Minibinder mutations against an Algoriphagus protein

The target is a carboxypeptidase regulatory-like domain-containing protein from Algoriphagus.

Target sequence: MSSKIILALLLIPILMTNSCKPPLSDGQGIQGKVTWLEGNQMPMISEDGKSSEVNPKGVPAERMLLFYPLTNLSDAAREGALFSRVKGEPIDSVQSDADGKYSIQLVPGTYSVFVKEKEGLFANMFDGNGSIQPVVVKKAEWTTLDIIINYKAFF

Starting binder: QKELRKLRQEFKKNQPEIYELLKFMNSLMFKSEEDEKKFLENFKKEFVKKYSEELWEKFLKTYRLGKKLQ

All structures and binding outcomes here come from prediction rather than experiment.

1. The first candidate combines K31F and F39P. Binder Lys31, in a loop, rests on target Met125, while Phe39 in helix 3 lies against target Leu73 and Phe126. Predicted binding is far weaker, and the starting design remains the incumbent. The binder can no longer be placed reliably. Proline probably disrupts the helix as well as removing an aromatic contact, though K31F may contribute.

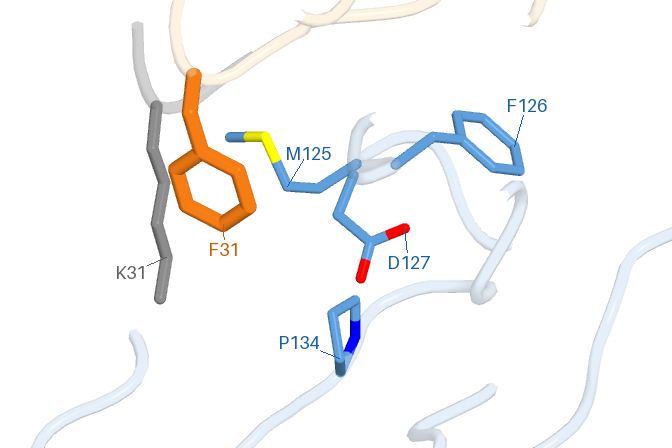
K31F beside target Met125, Phe126 and Asp127, with the old side chain gray, the new one orange and target residues blue. In every panel, a dashed line is a polar contact in that particular model; some don't hold up in repeat predictions, and the text doesn't count them.

2. Next come M29R and D35E. Binder Met29 packs against target Asn124 and Met125 and pairs its backbone with those of Asn124 and Phe126; binder Asp35 touches target Asp127. The modelled interaction gets stronger, and both mutations are kept. Arg29 preserves the loop's contacts, while Glu35 in helix 3 adds a hydrogen bond to the target's Gly128 backbone. That bond may help, but neither mutation is tested alone.

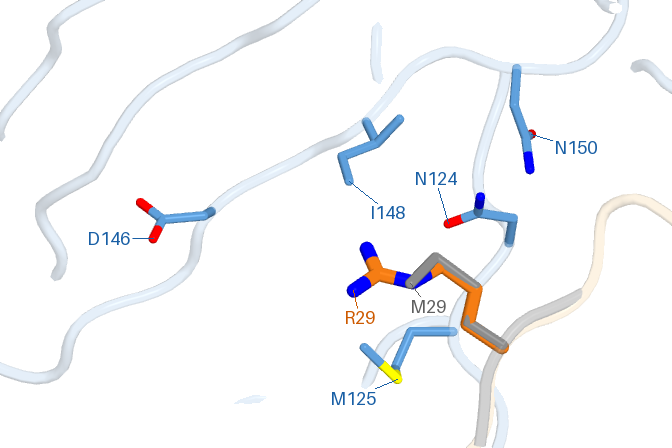
M29R with target Asn124, Met125 and Asp146.

3. F30D changes a loop residue lying on target Phe126, and N42T a helix 3 residue hydrogen-bonded to the target's Gly128 backbone. The pair is computed to be highly unfavorable and is dropped. No dependable binding arrangement emerges. Putting a carboxylate where two rings met is a plausible cause.

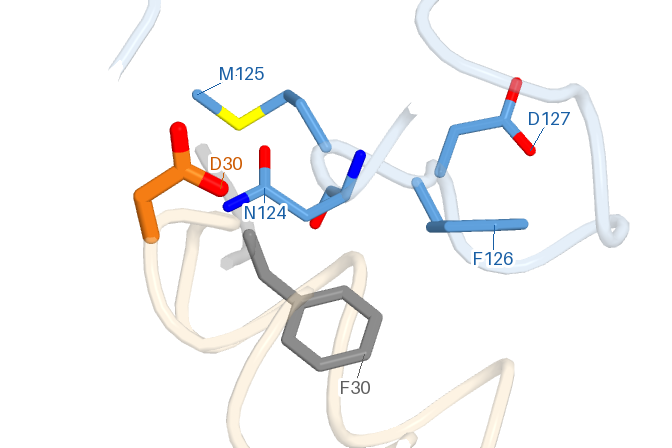
F30D laid onto the earlier design's pose, near target Met125, Phe126 and Asp127.

4. F39V alone replaces the ring that contacts target Leu73, Phe126, Gly128 and Gly130. This candidate is predicted to bind much more weakly. Valine only grazes the surface, and binder Phe30 and Lys38 also lose contacts, suggesting that the large ring helps seat its neighbors.

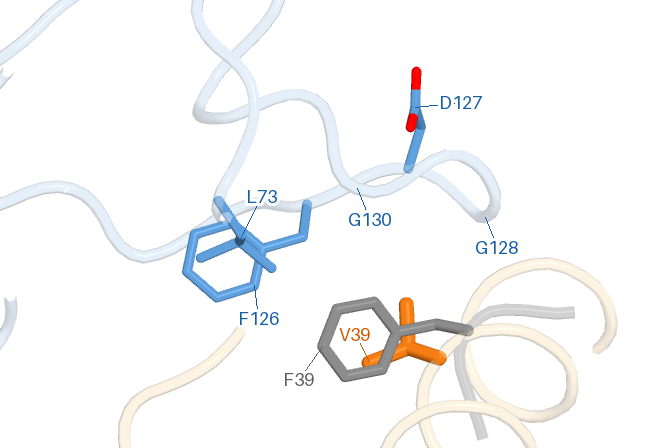
F39V among target Leu73, Phe126, Gly128 and Gly130.

5. K23E reverses a helix 2 charge next to target Phe155, while E35D shortens the side chain at target Asp127 and Gly128. Predicted binding is weaker. The binder shifts and Glu23 has no lasting contact, whereas Asp35 keeps both partners, making K23E the likelier cause.

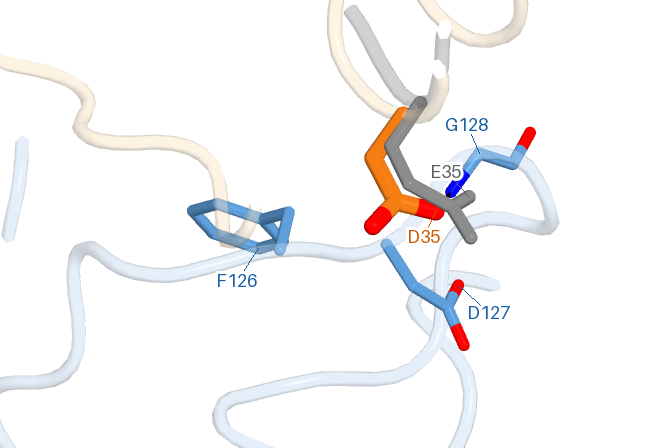
E35D next to target Asp127 and Gly128.

6. Q1N alters the binder's first residue, which touches target Met42, and N42L replaces the amide bonded to target Gly128. The modelled interaction gets weaker. Asn1 scarcely reaches its partner. Leu42 rests on target Asn129, which loses its hydrogen bond to binder Lys38. A nonpolar contact seems a poor substitute for these polar ones.

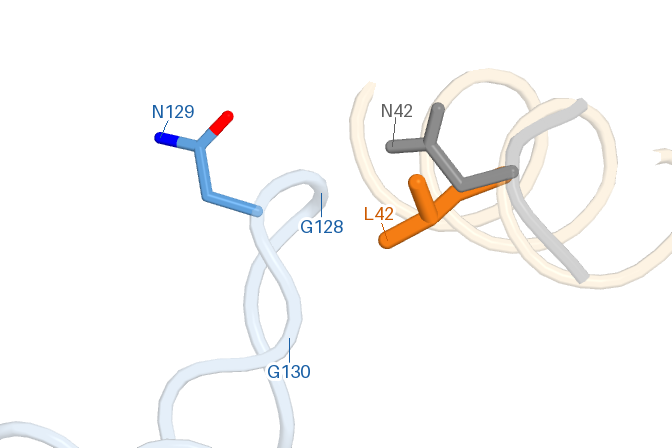
N42L alongside target Gly128, Asn129 and Gly130.

7. Q9E affects a helix 1 position without a stable contact; S27A affects a helix 2 residue whose backbone hydrogen-bonds to target Asn124 and Asn150. The candidate is predicted to bind better and becomes the incumbent. Ala27 keeps those bonds, which need no hydroxyl, Glu9 stays uninvolved, and binder Phe24 gains target Phe83. Alanine's preference for helices may help.

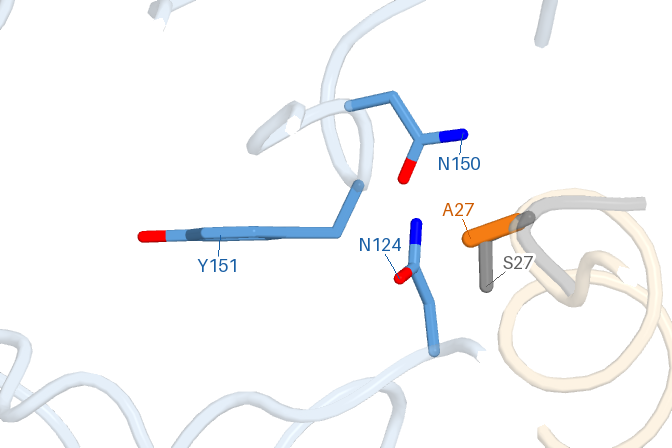
S27A near target Asn124, Asn150 and Tyr151.

8. R8P replaces the helix 1 arginine lying against target Phe155. It is computed to be unfavorable. Pro8 makes no lasting contact, and binder Tyr19, Phe24 and Phe39 each lose some packing, perhaps because proline distorts the helix.

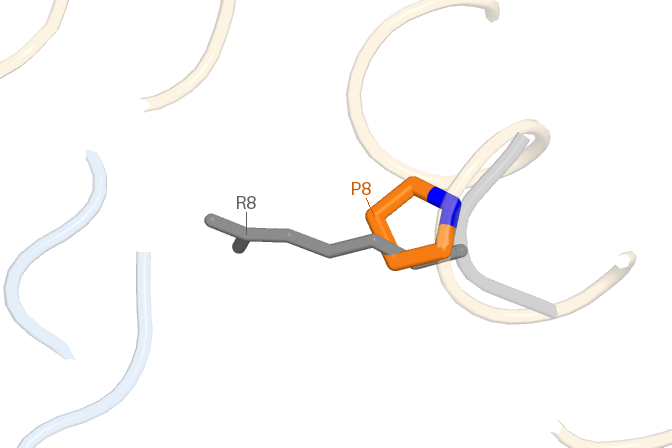
R8P with the old binder laid onto the new pose and no target residue close enough to draw.

9. R8H changes the same contact with target Phe155, alongside L69I at a helix 4 position with no regular partner. Predicted binding is far weaker. His8 hydrogen-bonds to the Phe155 backbone and Ile69 reaches target Met42 and Phe155, but binder Tyr19 and Lys23 leave that ring. The new contacts apparently cannot replace the helix 2 packing.

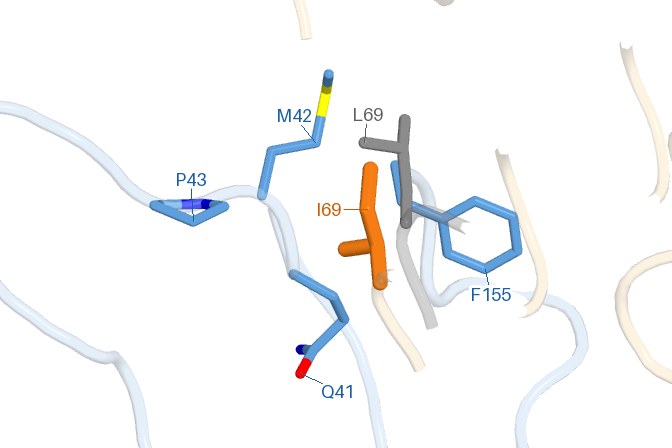
L69I with target Met42, Pro43 and Phe155.

10. E35A trims the glutamate that touches target Asp127 and bonds to the Gly128 backbone. The candidate is predicted to bind worse. Alanine retains the packing but loses the hydrogen bond, and binder Phe39 slips off target Gly128 and Gly130. This single mutation suggests that Glu35 helps position helix 3.

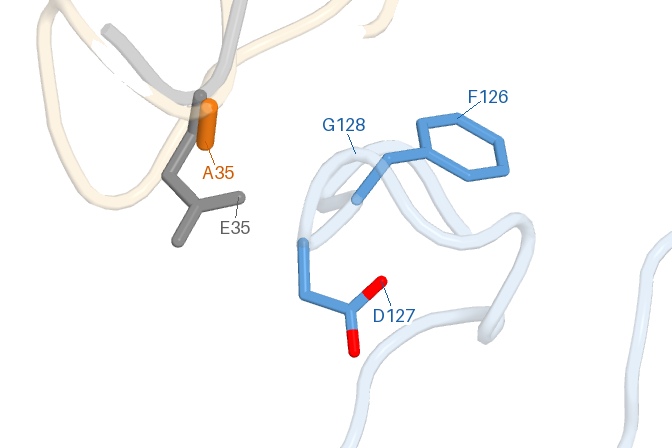
E35A beside target Phe126, Asp127 and Gly128.

11. F24Q puts an amide in place of the helix 2 ring nestled among target Arg78, Ala81, Phe83 and Phe126. The modelled interaction gets much weaker. Gln24 merely brushes target Arg78 and Gly80, and several binder contacts with target Phe155 disappear. This largely hydrophobic patch probably needs a nonpolar partner.

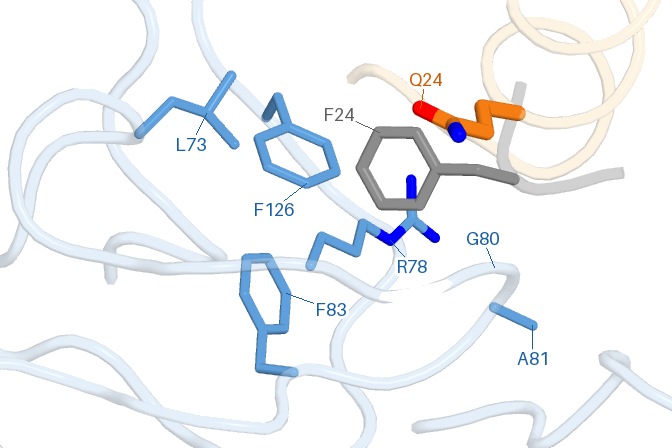
F24Q among target Arg78, Ala81, Phe83 and Phe126.

12. L22W enlarges a helix 2 residue touching target Phe155, and E35H replaces the acid at target Asp127 and Gly128. Together they are computed to be strongly unfavorable. Trp22 finds no stable contact, His35 loses the Gly128 bond, and binder Arg8, Tyr19 and Lys23 stop packing against Phe155. Both added bulk and the missing bond could matter.

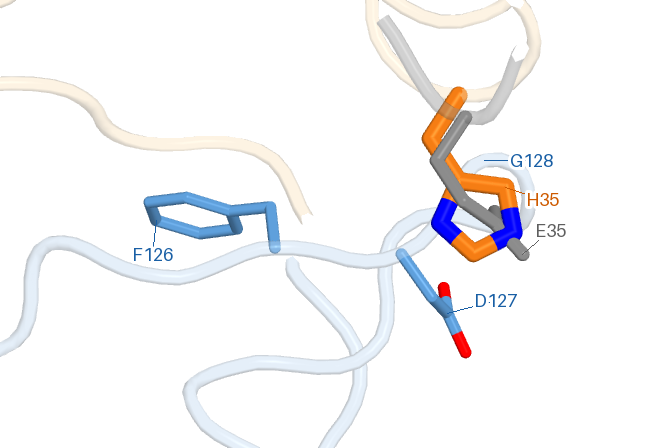
E35H near target Asp127 and Gly128.

13. L28A shrinks a loop residue that contacts target Asn124 and Phe126. This candidate is predicted to bind far more tightly and takes over as incumbent. Ala28 still touches Phe126, while binder Arg8, Tyr19 and Lys23 now meet target Phe154, with some Phe155 contacts lost. Leucine may have crowded the interface, so that a methyl lets the binder settle better.

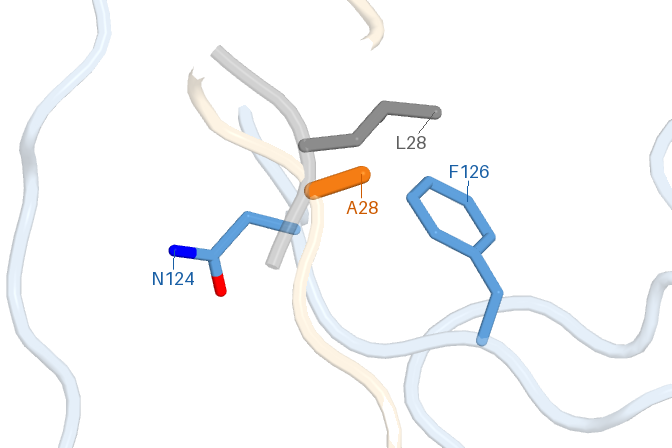
L28A against target Asn124 and Phe126.

14. F30Y and F39H make two binder rings more polar. Both touch target Phe126, and Phe39 also meets target Leu73 and Gly130. Predicted binding is weaker. Both new rings keep Phe126, but His39 loses the other contacts, and binder Glu35 and Asn42 lose their bonds to target Gly128. Histidine likely fills this site less well.

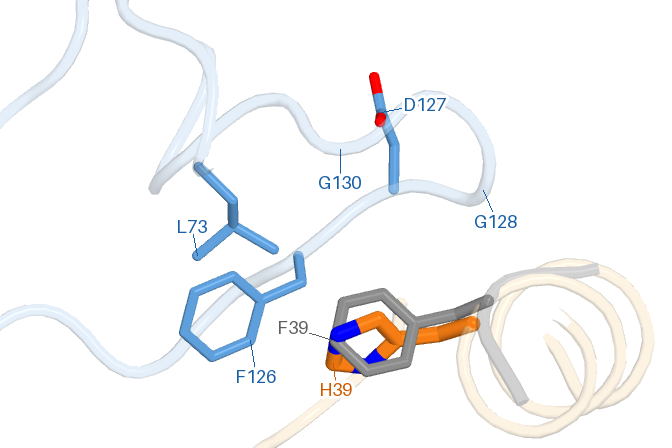
F39H with target Leu73, Phe126 and Gly130.

15. F39H appears again at the target's Leu73 and Phe126 patch, now with F24V at the ring touching target Arg78, Ala81, Phe83 and Phe126. The candidate is predicted to bind worse. Val24 retains only Arg78, and His39 only Phe126, consistent with too little hydrophobic coverage at both sites.

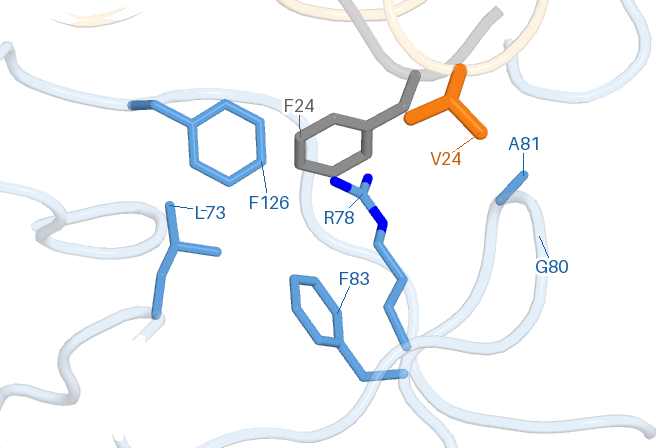
F24V near target Arg78, Ala81, Phe83 and Phe126.

16. A27R and A28F enlarge adjacent alanines, the first bonded through its backbone to target Asn124 and Asn150, the second touching target Phe126. The modelled interaction gets far weaker. Arg27 instead reaches target Ala81, Phe122 and Tyr151, and Phe28 stays on Phe126, but packing against target Phe154 is lost. The bulk probably pushes the binder's backbone away from its partners.

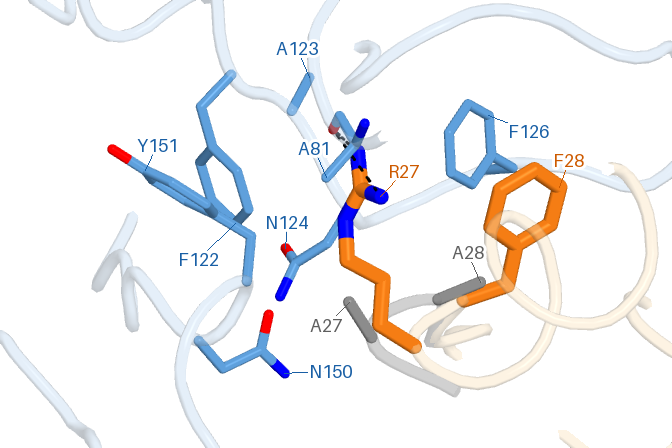
A27R and A28F among target Ala81, Asn124, Phe126, Asn150 and Tyr151.

17. In helix 2, Y19N replaces a ring on target Phe154, and E20Q neutralizes a residue touching target Gly80. Predicted binding is about the same, so the incumbent stays. Asn19 loses contact and Gln20 only skims target Arg78 and Gly80. The lost packing may be dispensable, or offset by binder Gln70 reaching target Phe155.

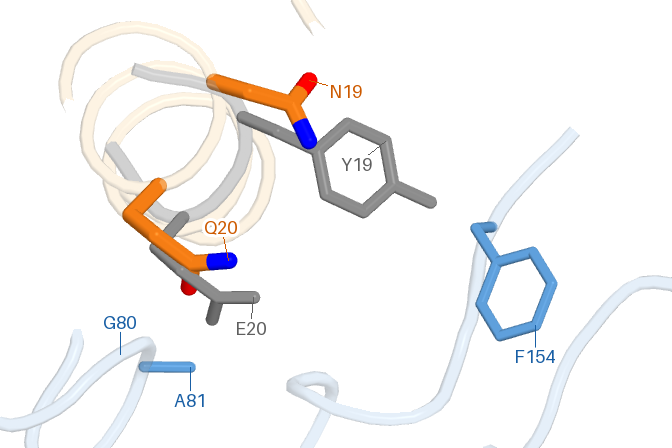
E20Q and Y19N with target Gly80, Ala81 and Phe154.

18. R8F replaces the arginine touching target Phe154 and bonded to the Phe155 backbone; A27S restores serine beside target Asn124 and Asn150. The modelled interaction is essentially unchanged, and neither is kept. Phe8 lies on Phe155, while Ser27 holds the backbone bonds and touches target Tyr151. Both seem tolerated, although opposing effects could cancel.

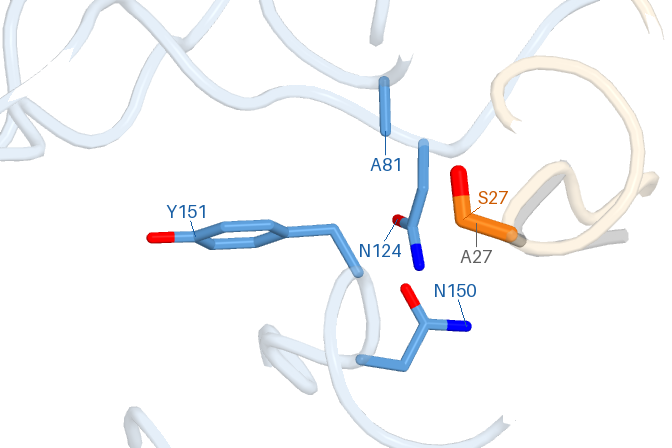
A27S beside target Asn124, Asn150 and Tyr151.

19. Q1S changes the terminal residue, now just grazing target Ile45, and E20S shortens the glutamate on target Gly80. The candidate is predicted to bind more tightly, and both mutations are kept. Ser1 has no regular partner, but Ser20 hydrogen-bonds to target Arg78 and the Gly80 backbone, and binder Leu21 also meets Arg78. A small hydroxyl side chain plausibly permits a closer approach, though its effect is not isolated.

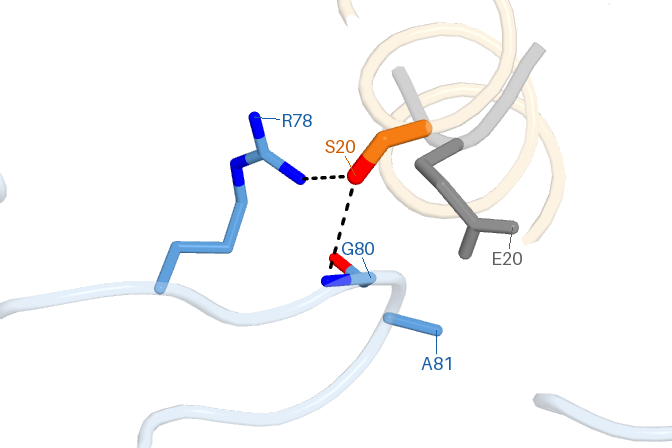
E20S with target Arg78, Gly80 and Ala81.

Candidate 19 is the best overall, carrying Q1S, Q9E, E20S, S27A, L28A, M29R and D35E. Its interface is confidently modelled, and its predicted binding is far stronger than the starting design's.

Final binder: SKELRKLREEFKKNQPEIYSLLKFMNAARFKSEEEEKKFLENFKKEFVKKYSEELWEKFLKTYRLGKKLQ

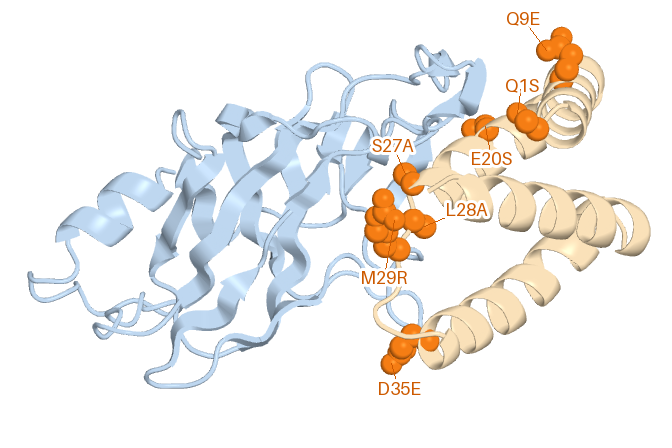
The final complex, with the target pale blue, the binder pale orange and side chains that differ from the start as orange spheres.

Against this target, the predictions favor phenylalanines at binder positions 24 and 39, covering the hydrophobic surface around target Phe126, and probably an aromatic ring at 30. They favor small residues at binder 27 and especially 28, where alanine gives the clearest gain. Much of the hydrogen bonding in that stretch runs through the backbones of binder 27 and 29, to target Asn124, Phe126 and Asn150.

Around this center, the models prefer polar partners: binder Glu35, Lys38 and Asn42 for target Gly128 and Asn129, and probably binder Ser20 for target Arg78 and Gly80. Contacts with the target's terminal Phe154 and Phe155 rearrange readily, so gaining one means little by itself. The predictions argue against proline in the contacting helices, smaller or polar replacements at 24 and 39, and, on evidence from paired mutations, acids at 23 or 30 and bulk at 27 and 28.